# Mutating a helical minibinder against a Fis-like protein

The surface covered by the binder ran across two helices of a putative bacterial Fis-like DNA-binding protein, the loop between them and a stretch leading into the first. Leucine, valine, isoleucine and methionine side chains made much of it hydrophobic, with tyrosines, amides and charged groups set among and around them.

Target sequence: MDTIELEPVKTNYNPNPAMSDPIQNQTLRECVHRALQNYFAQLEGHPPANVYEMVLAEIEVPLLQVVLKYTKGNQSKAAILLGLSRGTLRKKIKLYNIDQY

The starting design was an 85-residue minibinder that met this surface with its first two helices.

Starting sequence: SDDETFRLEEEIVNGMIDAFSKNAEKYYVDEPDEKERANDERNARILFPNMVIAVKAFKKSLKRADAIRKALRSGDKKALAAALQ

In silico complex, binder last:
């Protein structure tokens, strides 16, 4: 009876608790990953739905709006900055109904 | 410049917070099936508040990194101590 249960892992504690607000800068990727872990934990057995589209739209809309503002509505320059083809950018602008500036 | 980059990053992050916050309050689903619509709305009520928390945490980290960068550039020891607090 050598291994009945997995023991809790205790090796990742903060050795310097006076720095409870972490000095390490969290990336957006890490923050989103933690948010999605919490989301799945909070589902209470309900099926997840539309997570990709719900998250993607709310990131893409402000990204597109800010870049289009920066390029003063120049879609060719905006597509270059975004790393998208111009056709793809036009499609997303229509999809999200983004006001042209 | 690093200052222009930070301003763009902050503007994008503020836009994300605004978008997620608005959808946490009211999320419209163009889905005619009532069961599917109810499930989508339930998922949104859980997902979007968690995304607001995440983006706000990232914004705090972004602003702290910018404050540290500026303090190191200027040599202002008081500003550096404040940014590290």
């Amino acid at each position: 009876m050598d291994t009945i249960e997995l023991e809790p892992v205790k090796t990742n504690y903060n050795p310097n608790p006076a720095m409870s607000d972490p000095i390490q800068n969290q990336t957006l990727r890490e923050c989103v990953h933690r948010a999605l872990q919490n989301y799945f934990a909070q589902l209470e057995g309900h099926p997840p739905a539309n997570v990709y589209e719900m998250v993607l739209a709310e990131i893409e809309v402000p990204l597109l709006q800010v870049v289009l503002k920066y390029t003063k509505g120049n879609q060719s320059k905006a597509a270059i900055l975004l790393g998208l083809s111009r056709g793809t950018l036009r499609k997303k602008i229509k999809l999200y109904n983004i006001d042209q500036y | 410049s690093d200052d222009e980059t930070f301003r763009l990053e902050e503007e994008i992050v503020n836009g994300m917070i605004d978008a997620f916050s608005k959808n946490a309050e009211k999320y419209y689903v163009d889905e005619p099936d009532e069961k599917e619509r109810a499930n989508d709305e339930r998922n949104a009520r859980i997902l979007f508040p968690n995304m607001v928390i995440a983006v706000k945490a990232f914004k705090k980290s972004l602003k702290r990194a910018d404050a540290i960068r500026k303090a190191l550039r200027s040599g202002d020891k008081k500003a550096l101590a404040a940014a590290l607090q």

All structures and binding outcomes described here were computed, and none was measured. Each candidate was made from the best design so far, called the template, and compared with it. Mutations were always in the binder, and target residues are identified as such.

## Asn23 to Tyr

With Asn23 to Tyr, predicted affinity went sharply down. In the template, Asn23 on helix 1 hydrogen-bonded to target Glu58, whereas the candidate could not be placed on the target with confidence. Tyrosine can also donate a hydrogen bond, but its hydroxyl sits at the far end of a rigid ring, so it probably overshot a partner that the short amide reached.

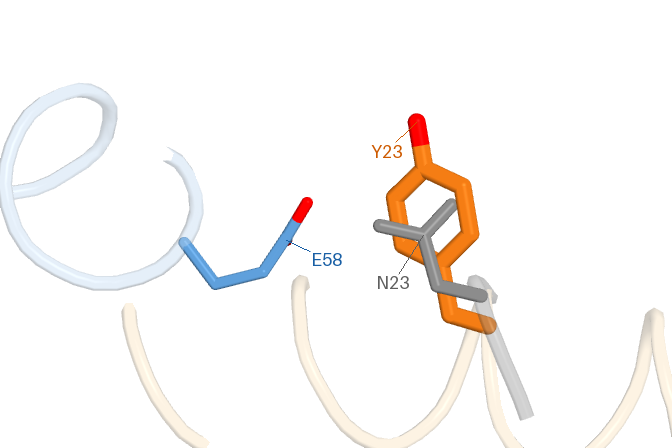
Asn23 to Tyr beside target Glu58, with the old side chain in gray, the new one in orange and the target in blue. Only one of the repeated predictions is pictured each time, with dashes for its possible hydrogen bonds; only those that persist from model to model count as bonds in the text.

## Leu8 to Phe and Phe48 to Met

The candidate carrying Leu8 to Phe and Phe48 to Met was predicted to be a much weaker binder than the template. Leu8 on helix 1 had rested against target Tyr70, and Phe48 on helix 2 against target Met54. No reliable complex emerged after the change. Both replacements were hydrophobic, which suggested that shape mattered at one or both sites.

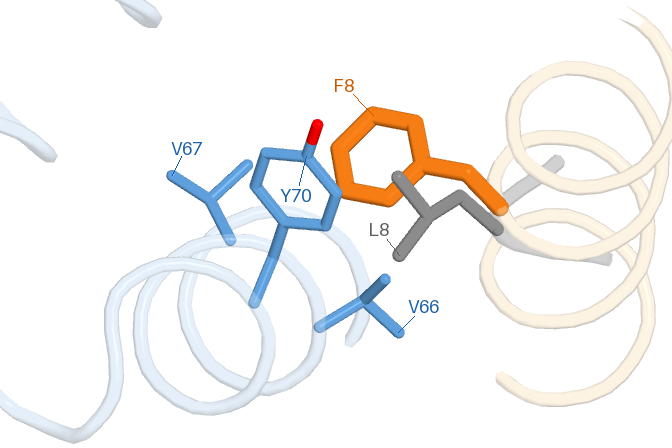
Leu8 to Phe, with target Val66, Val67 and Tyr70.

## Ile46 to Val

When Ile46 was changed to Val, the binder was expected to bind about equally well, and the template was kept. Ile46 on helix 2 lay against target Tyr39, Gln42 and Leu43. Valine, shorter by a carbon but similarly branched, lost only the contact with target Leu43, which apparently contributed little.

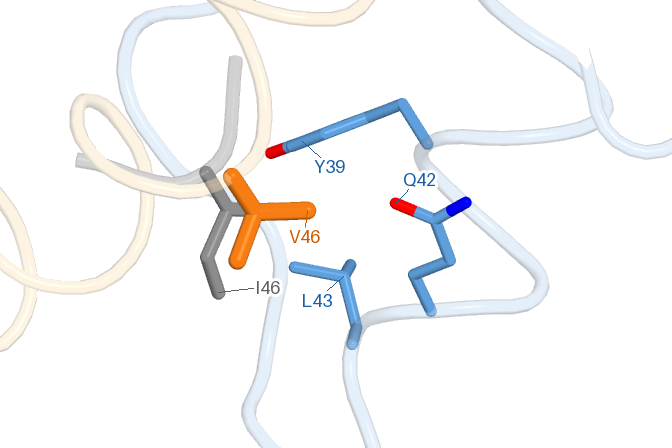
Ile46 to Val, with target Tyr39, Gln42 and Leu43.

## Ala19 to Arg and Ala54 to Lys

For Ala19 to Arg with Ala54 to Lys, computed affinity fell steeply. Ala19 on helix 1 had sat against target Glu58, and Ala54 on helix 2 against target Cys31. The candidate had no dependable bound arrangement. Arginine near a glutamate might seem attractive, but an alanine already in contact leaves little room, and either long side chain may have forced the surfaces apart.

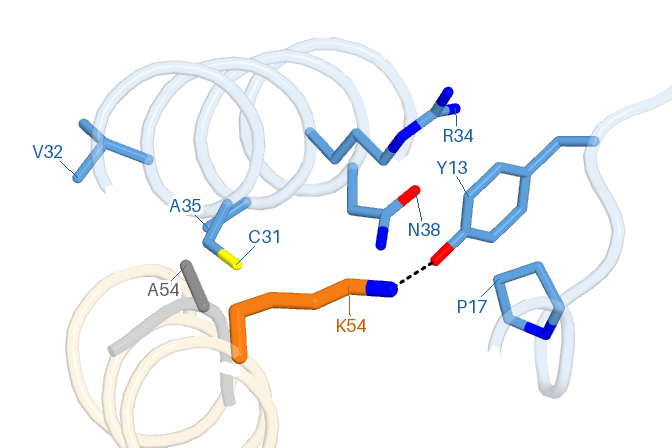
Ala54 to Lys, with target residues including Cys31, Val32, Arg34 and Ala35.

## Glu11 to Phe and Met16 to Tyr

The Glu11 to Phe and Met16 to Tyr candidate was modelled as a far weaker binder than the template. On helix 1, Glu11 had touched target Val66 and formed a salt bridge with target Lys69, while Met16 lay among target Leu28, Ile59 and Pro62. The new contacts were too uncertain to read. A stiff ring with a polar tip may have fitted poorly where flexible methionine had been, though the mutation at position 11 could also have been responsible.

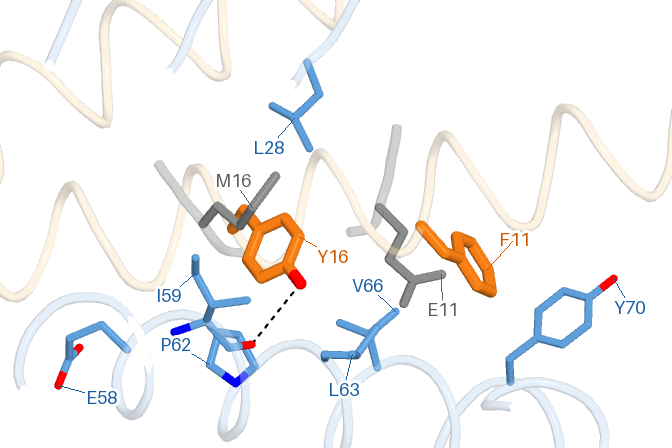
Met16 to Tyr and Glu11 to Phe, with target residues including Leu28, Ile59, Pro62 and Val66.

## Phe58 to Lys

Once Phe58 became Lys, the binder was predicted to bind far worse. This helix 2 ring had covered target Thr27, Leu28 and Cys31, and without it no convincing complex formed. Lysine probably failed to replace the broad nonpolar face, while bringing a charge that would be costly to bury.

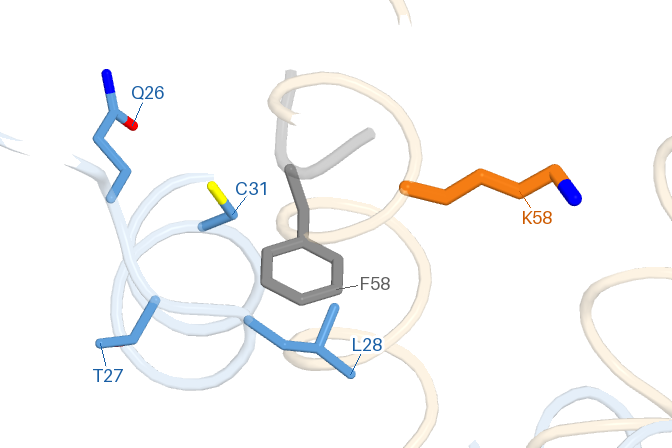
Phe58 to Lys, laid onto the template's pose, with target Gln26, Thr27, Leu28 and Cys31.

## Ile12 to Tyr and Arg42 to Tyr

Ile12 to Tyr together with Arg42 to Tyr sent predicted affinity far down. Ile12 on helix 1 had nestled against target Leu63 and Val66, and Arg42 on helix 2 had leaned on target His46 and hydrogen-bonded to it. The candidate's position on the target was unresolved. Crowding at the aliphatic patch was a plausible cause, but it could not be separated from the loss of the arginine.

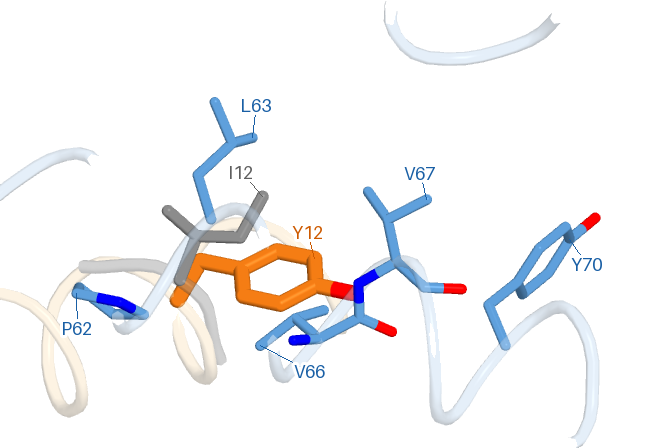
Ile12 to Tyr, laid onto the template's pose, with target Pro62, Leu63, Val66, Val67 and Tyr70.

## Asn39 to Ser

The Asn39 to Ser candidate was about level with the template in predicted binding and was not carried forward. Asn39 on helix 2 only grazed target Pro47 and Ala49, and serine still brushed the latter. Exchanging small polar residues at this margin seemed to matter little.

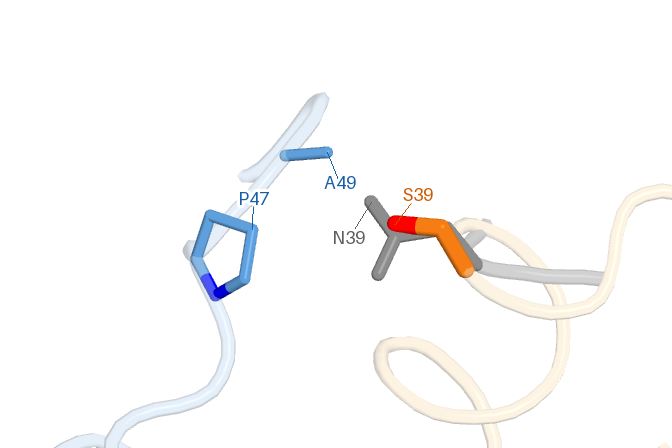
Asn39 to Ser, with target Pro47 and Ala49.

## Asn43 to Trp

With Asn43 changed to Trp, the binder was expected to bind much worse. Asn43 on helix 2 had fitted against target Tyr39, Pro48 and Ala49, hydrogen-bonding to that tyrosine and to the backbone of target Pro47 and Ala49. The candidate gave no trustworthy placement. A compact amide both donates and accepts hydrogen bonds, and the bulky indole probably could neither reproduce that network nor fit beside the loop.

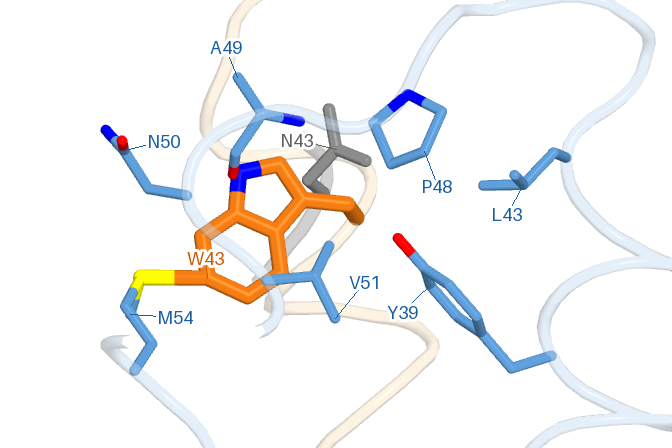
Asn43 to Trp, with target residues including Tyr39, Pro48 and Ala49.

## Met51 to Leu

Met51 to Leu moved computed affinity down. Met51 on helix 2 had pressed against target Val32 and Val55, whereas leucine only skimmed target Ala35 and Val55. Farther along, binder Ser61 lost its contact with target Asn25. Branched leucine apparently lacked the reach that methionine had into this hydrophobic patch.

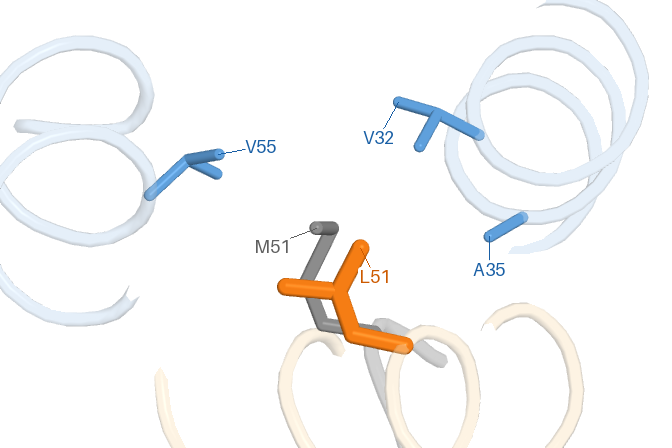
Met51 to Leu, with target Val32, Ala35 and Val55.

## Asn50 to Met and Phe58 to Gln

Combining Asn50 to Met with Phe58 to Gln gave a much weaker predicted binder. On helix 2, binder Asn50 had touched target Ala35 and hydrogen-bonded to target Gln42, while Phe58 covered the patch around target Leu28. No bound geometry could be assigned confidently. The result agreed with the earlier lysine candidate in suggesting a need for nonpolar bulk at position 58, although losing the amide at position 50 may have contributed.

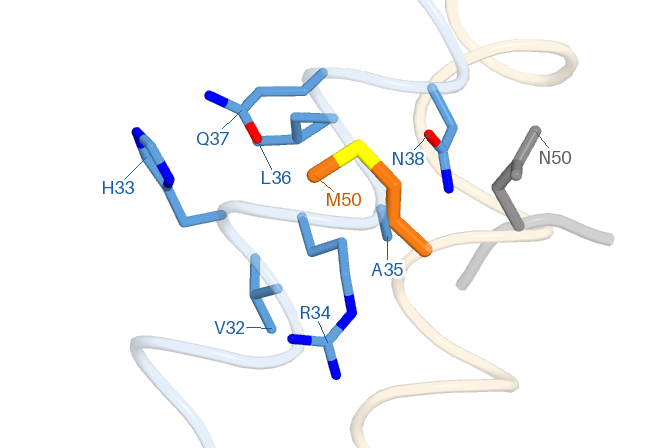
Asn50 to Met, laid onto the template's pose, with target residues including Val32, Ala35 and Asn38.

## Leu47 to Asn

When Leu47 was replaced by Asn, the binder was computed to bind far worse. Leu47 on helix 2 had occupied the middle of the interface, among target Tyr39, Met54 and Val55. The candidate found no well-defined seat. As the two residues are similar in size, the likely problem was burying a polar amide in hydrophobic surroundings.

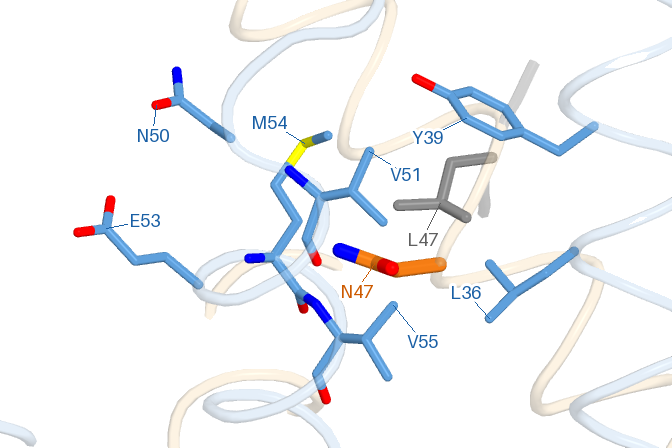
Leu47 to Asn, laid onto the template's pose, with target residues including Tyr39, Met54 and Val55.

## Ala57 to Leu

With Ala57 to Leu, predicted affinity went up. Ala57 on helix 2 had made only glancing contact with target Cys31; leucine kept it and also lightly reached target Gln26. The larger side chain may have covered more of the rim or stabilized the binder, but such faint contacts did not fully explain the gain. This candidate became the template.

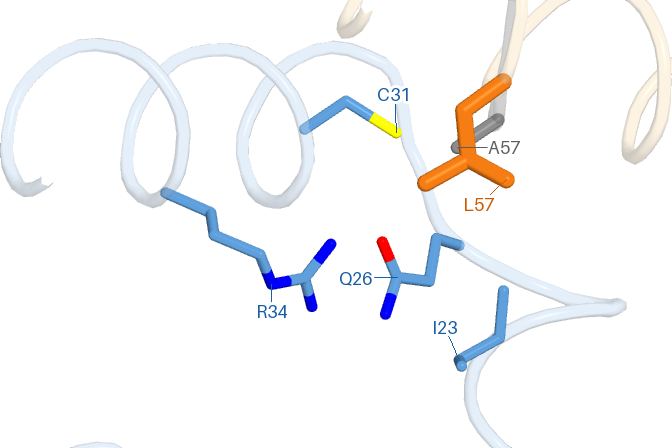
Ala57 to Leu, with target Ile23, Gln26, Cys31 and Arg34.

## Glu9 to Gln and Glu10 to Met

The Glu9 to Gln and Glu10 to Met candidate was predicted to be a stronger binder than the template. Neither helix 1 position touched the target consistently, before or after. Elsewhere in the binder, Asn23 settled against target Glu58, Lys26 gained a salt bridge to that glutamate, and Tyr27 regained the contact with target Met54 seen in the starting design. Binder Glu11 lost its salt bridge to target Lys69.

Removing two negative charges may have eased the approach to an acidic target helix or shifted how helix 1 sat. Neither mutation could be credited alone, and both joined Leu57 in the new template.

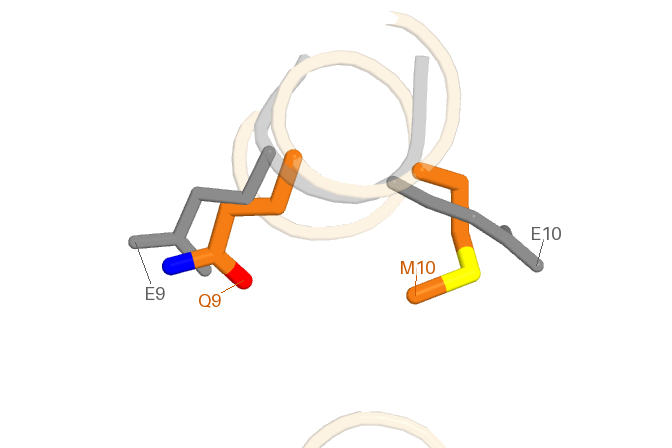
Glu9 to Gln and Glu10 to Met, with no target residue near enough to be drawn.

## Arg42 to Ile and Leu72 to Ala

With Arg42 changed to Ile and Leu72 to Ala, both on helix 2, the binder was expected to bind worse. Isoleucine lay against target His46, as arginine did in this template, and position 72 had no lasting target contact in either form. Binder Asp40 and Ala44 gained contact with target Met54, but binder Tyr27 lost its hydrogen bond and packing with target Glu58. Either mutation might have shifted the fit, the second perhaps by loosening the binder's own core.

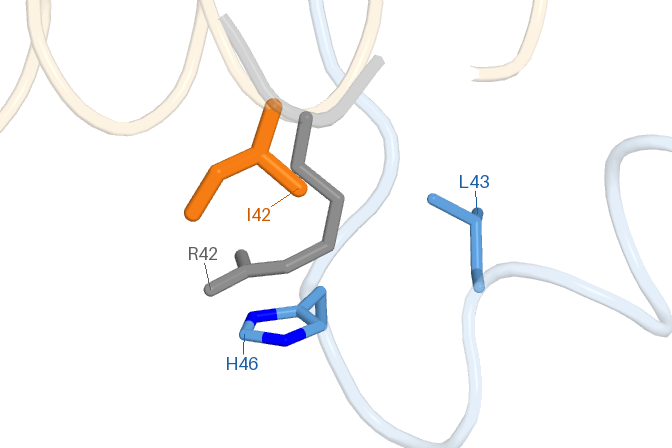
Arg42 to Ile, with target Leu43 and His46.

## Asp40 to Leu

For Asp40 to Leu, modelled affinity dropped sharply. Asp40 on helix 2 had hydrogen-bonded to Asn50 in the target's loop, and the candidate yielded no credible complex. Leucine's side chain cannot accept that bond, so the mutation probably removed a polar anchor.

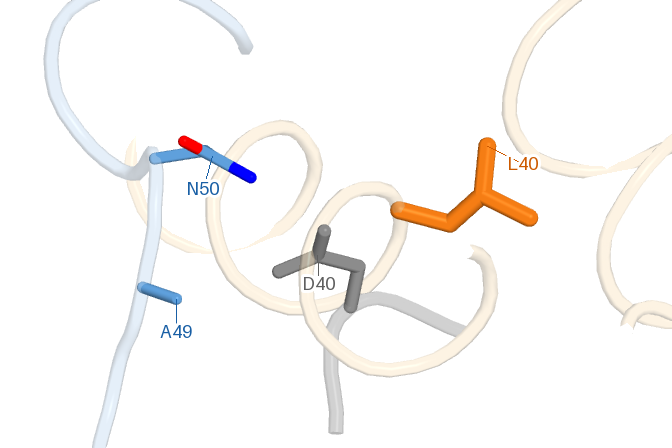
Asp40 to Leu, laid onto the template's pose, with target Ala49 and Asn50.

## Pro49 to Ala

The Pro49 to Ala candidate was predicted to be a far weaker binder than the template. Neither residue held a steady contact with the target, yet the interface rearranged. On helix 2, Asn43, Asn50 and Ala54 gained contacts with target Leu43, Tyr39 and Val32, respectively. On helix 1, Lys26 and Tyr27 lost their polar bonds to target Glu58, and Tyr27 left target Met54. Proline often bends a helix, and here it may have set the shape that let both helices engage together.

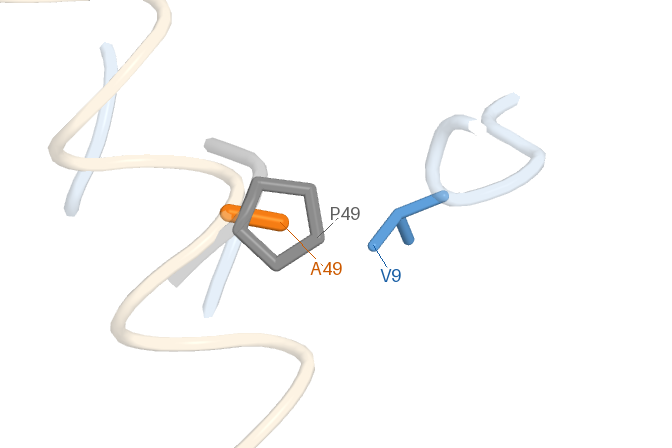
Pro49 to Ala, with the old binder laid onto the new pose and target Val9 drawn.

## The resulting design

The best design overall carried Glu9 to Gln, Glu10 to Met and Ala57 to Leu.

Final sequence: SDDETFRLQMEIVNGMIDAFSKNAEKYYVDEPDEKERANDERNARILFPNMVIAVKLFKKSLKRADAIRKALRSGDKKALAAALQ

It was predicted to bind far better than the starting design, with a confidently modelled interface. At its edges, binder Glu4 hydrogen-bonded to target Tyr70 and binder Arg64 rested against target Gln24.

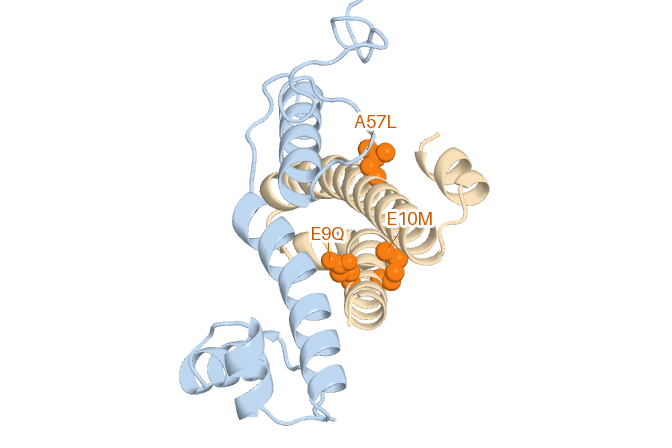
The whole final complex, with the target in pale blue, the binder in pale orange and the side chains that differ from the start as orange spheres.

## What this target wants from a binder

The predictions favored a closely fitted hydrophobic strip on helix 2: leucine at 47 against target Tyr39, Met54 and Val55, long, flexible methionine at 51 reaching target Val32, and phenylalanine at 58 over target Thr27 and Leu28. On paired mutations only, they also supported keeping Leu8, Ile12, Met16 and Phe48, along with small residues at binder positions 19 and 54.

Around that strip they favored short polar side chains, with Asn23 facing target Glu58, Asp40 facing target Asn50, and Asn43 bonding to target Tyr39 and the loop backbone. Contacts from binder Lys26 and Tyr27 to target Glu58 accompanied better predicted binding, and Pro49 was worth keeping despite making no steady contact.

The changes to avoid were bulky rings in place of the anchoring asparagines, a hydrocarbon in place of the anchoring aspartate, and polar or charged groups in the hydrophobic strip. Binder positions 39 and 46 tolerated modest trimming. The predicted gains came outside the main contacts, from a larger nonpolar residue at rim position 57 and from jointly replacing the glutamates at 9 and 10 with uncharged residues.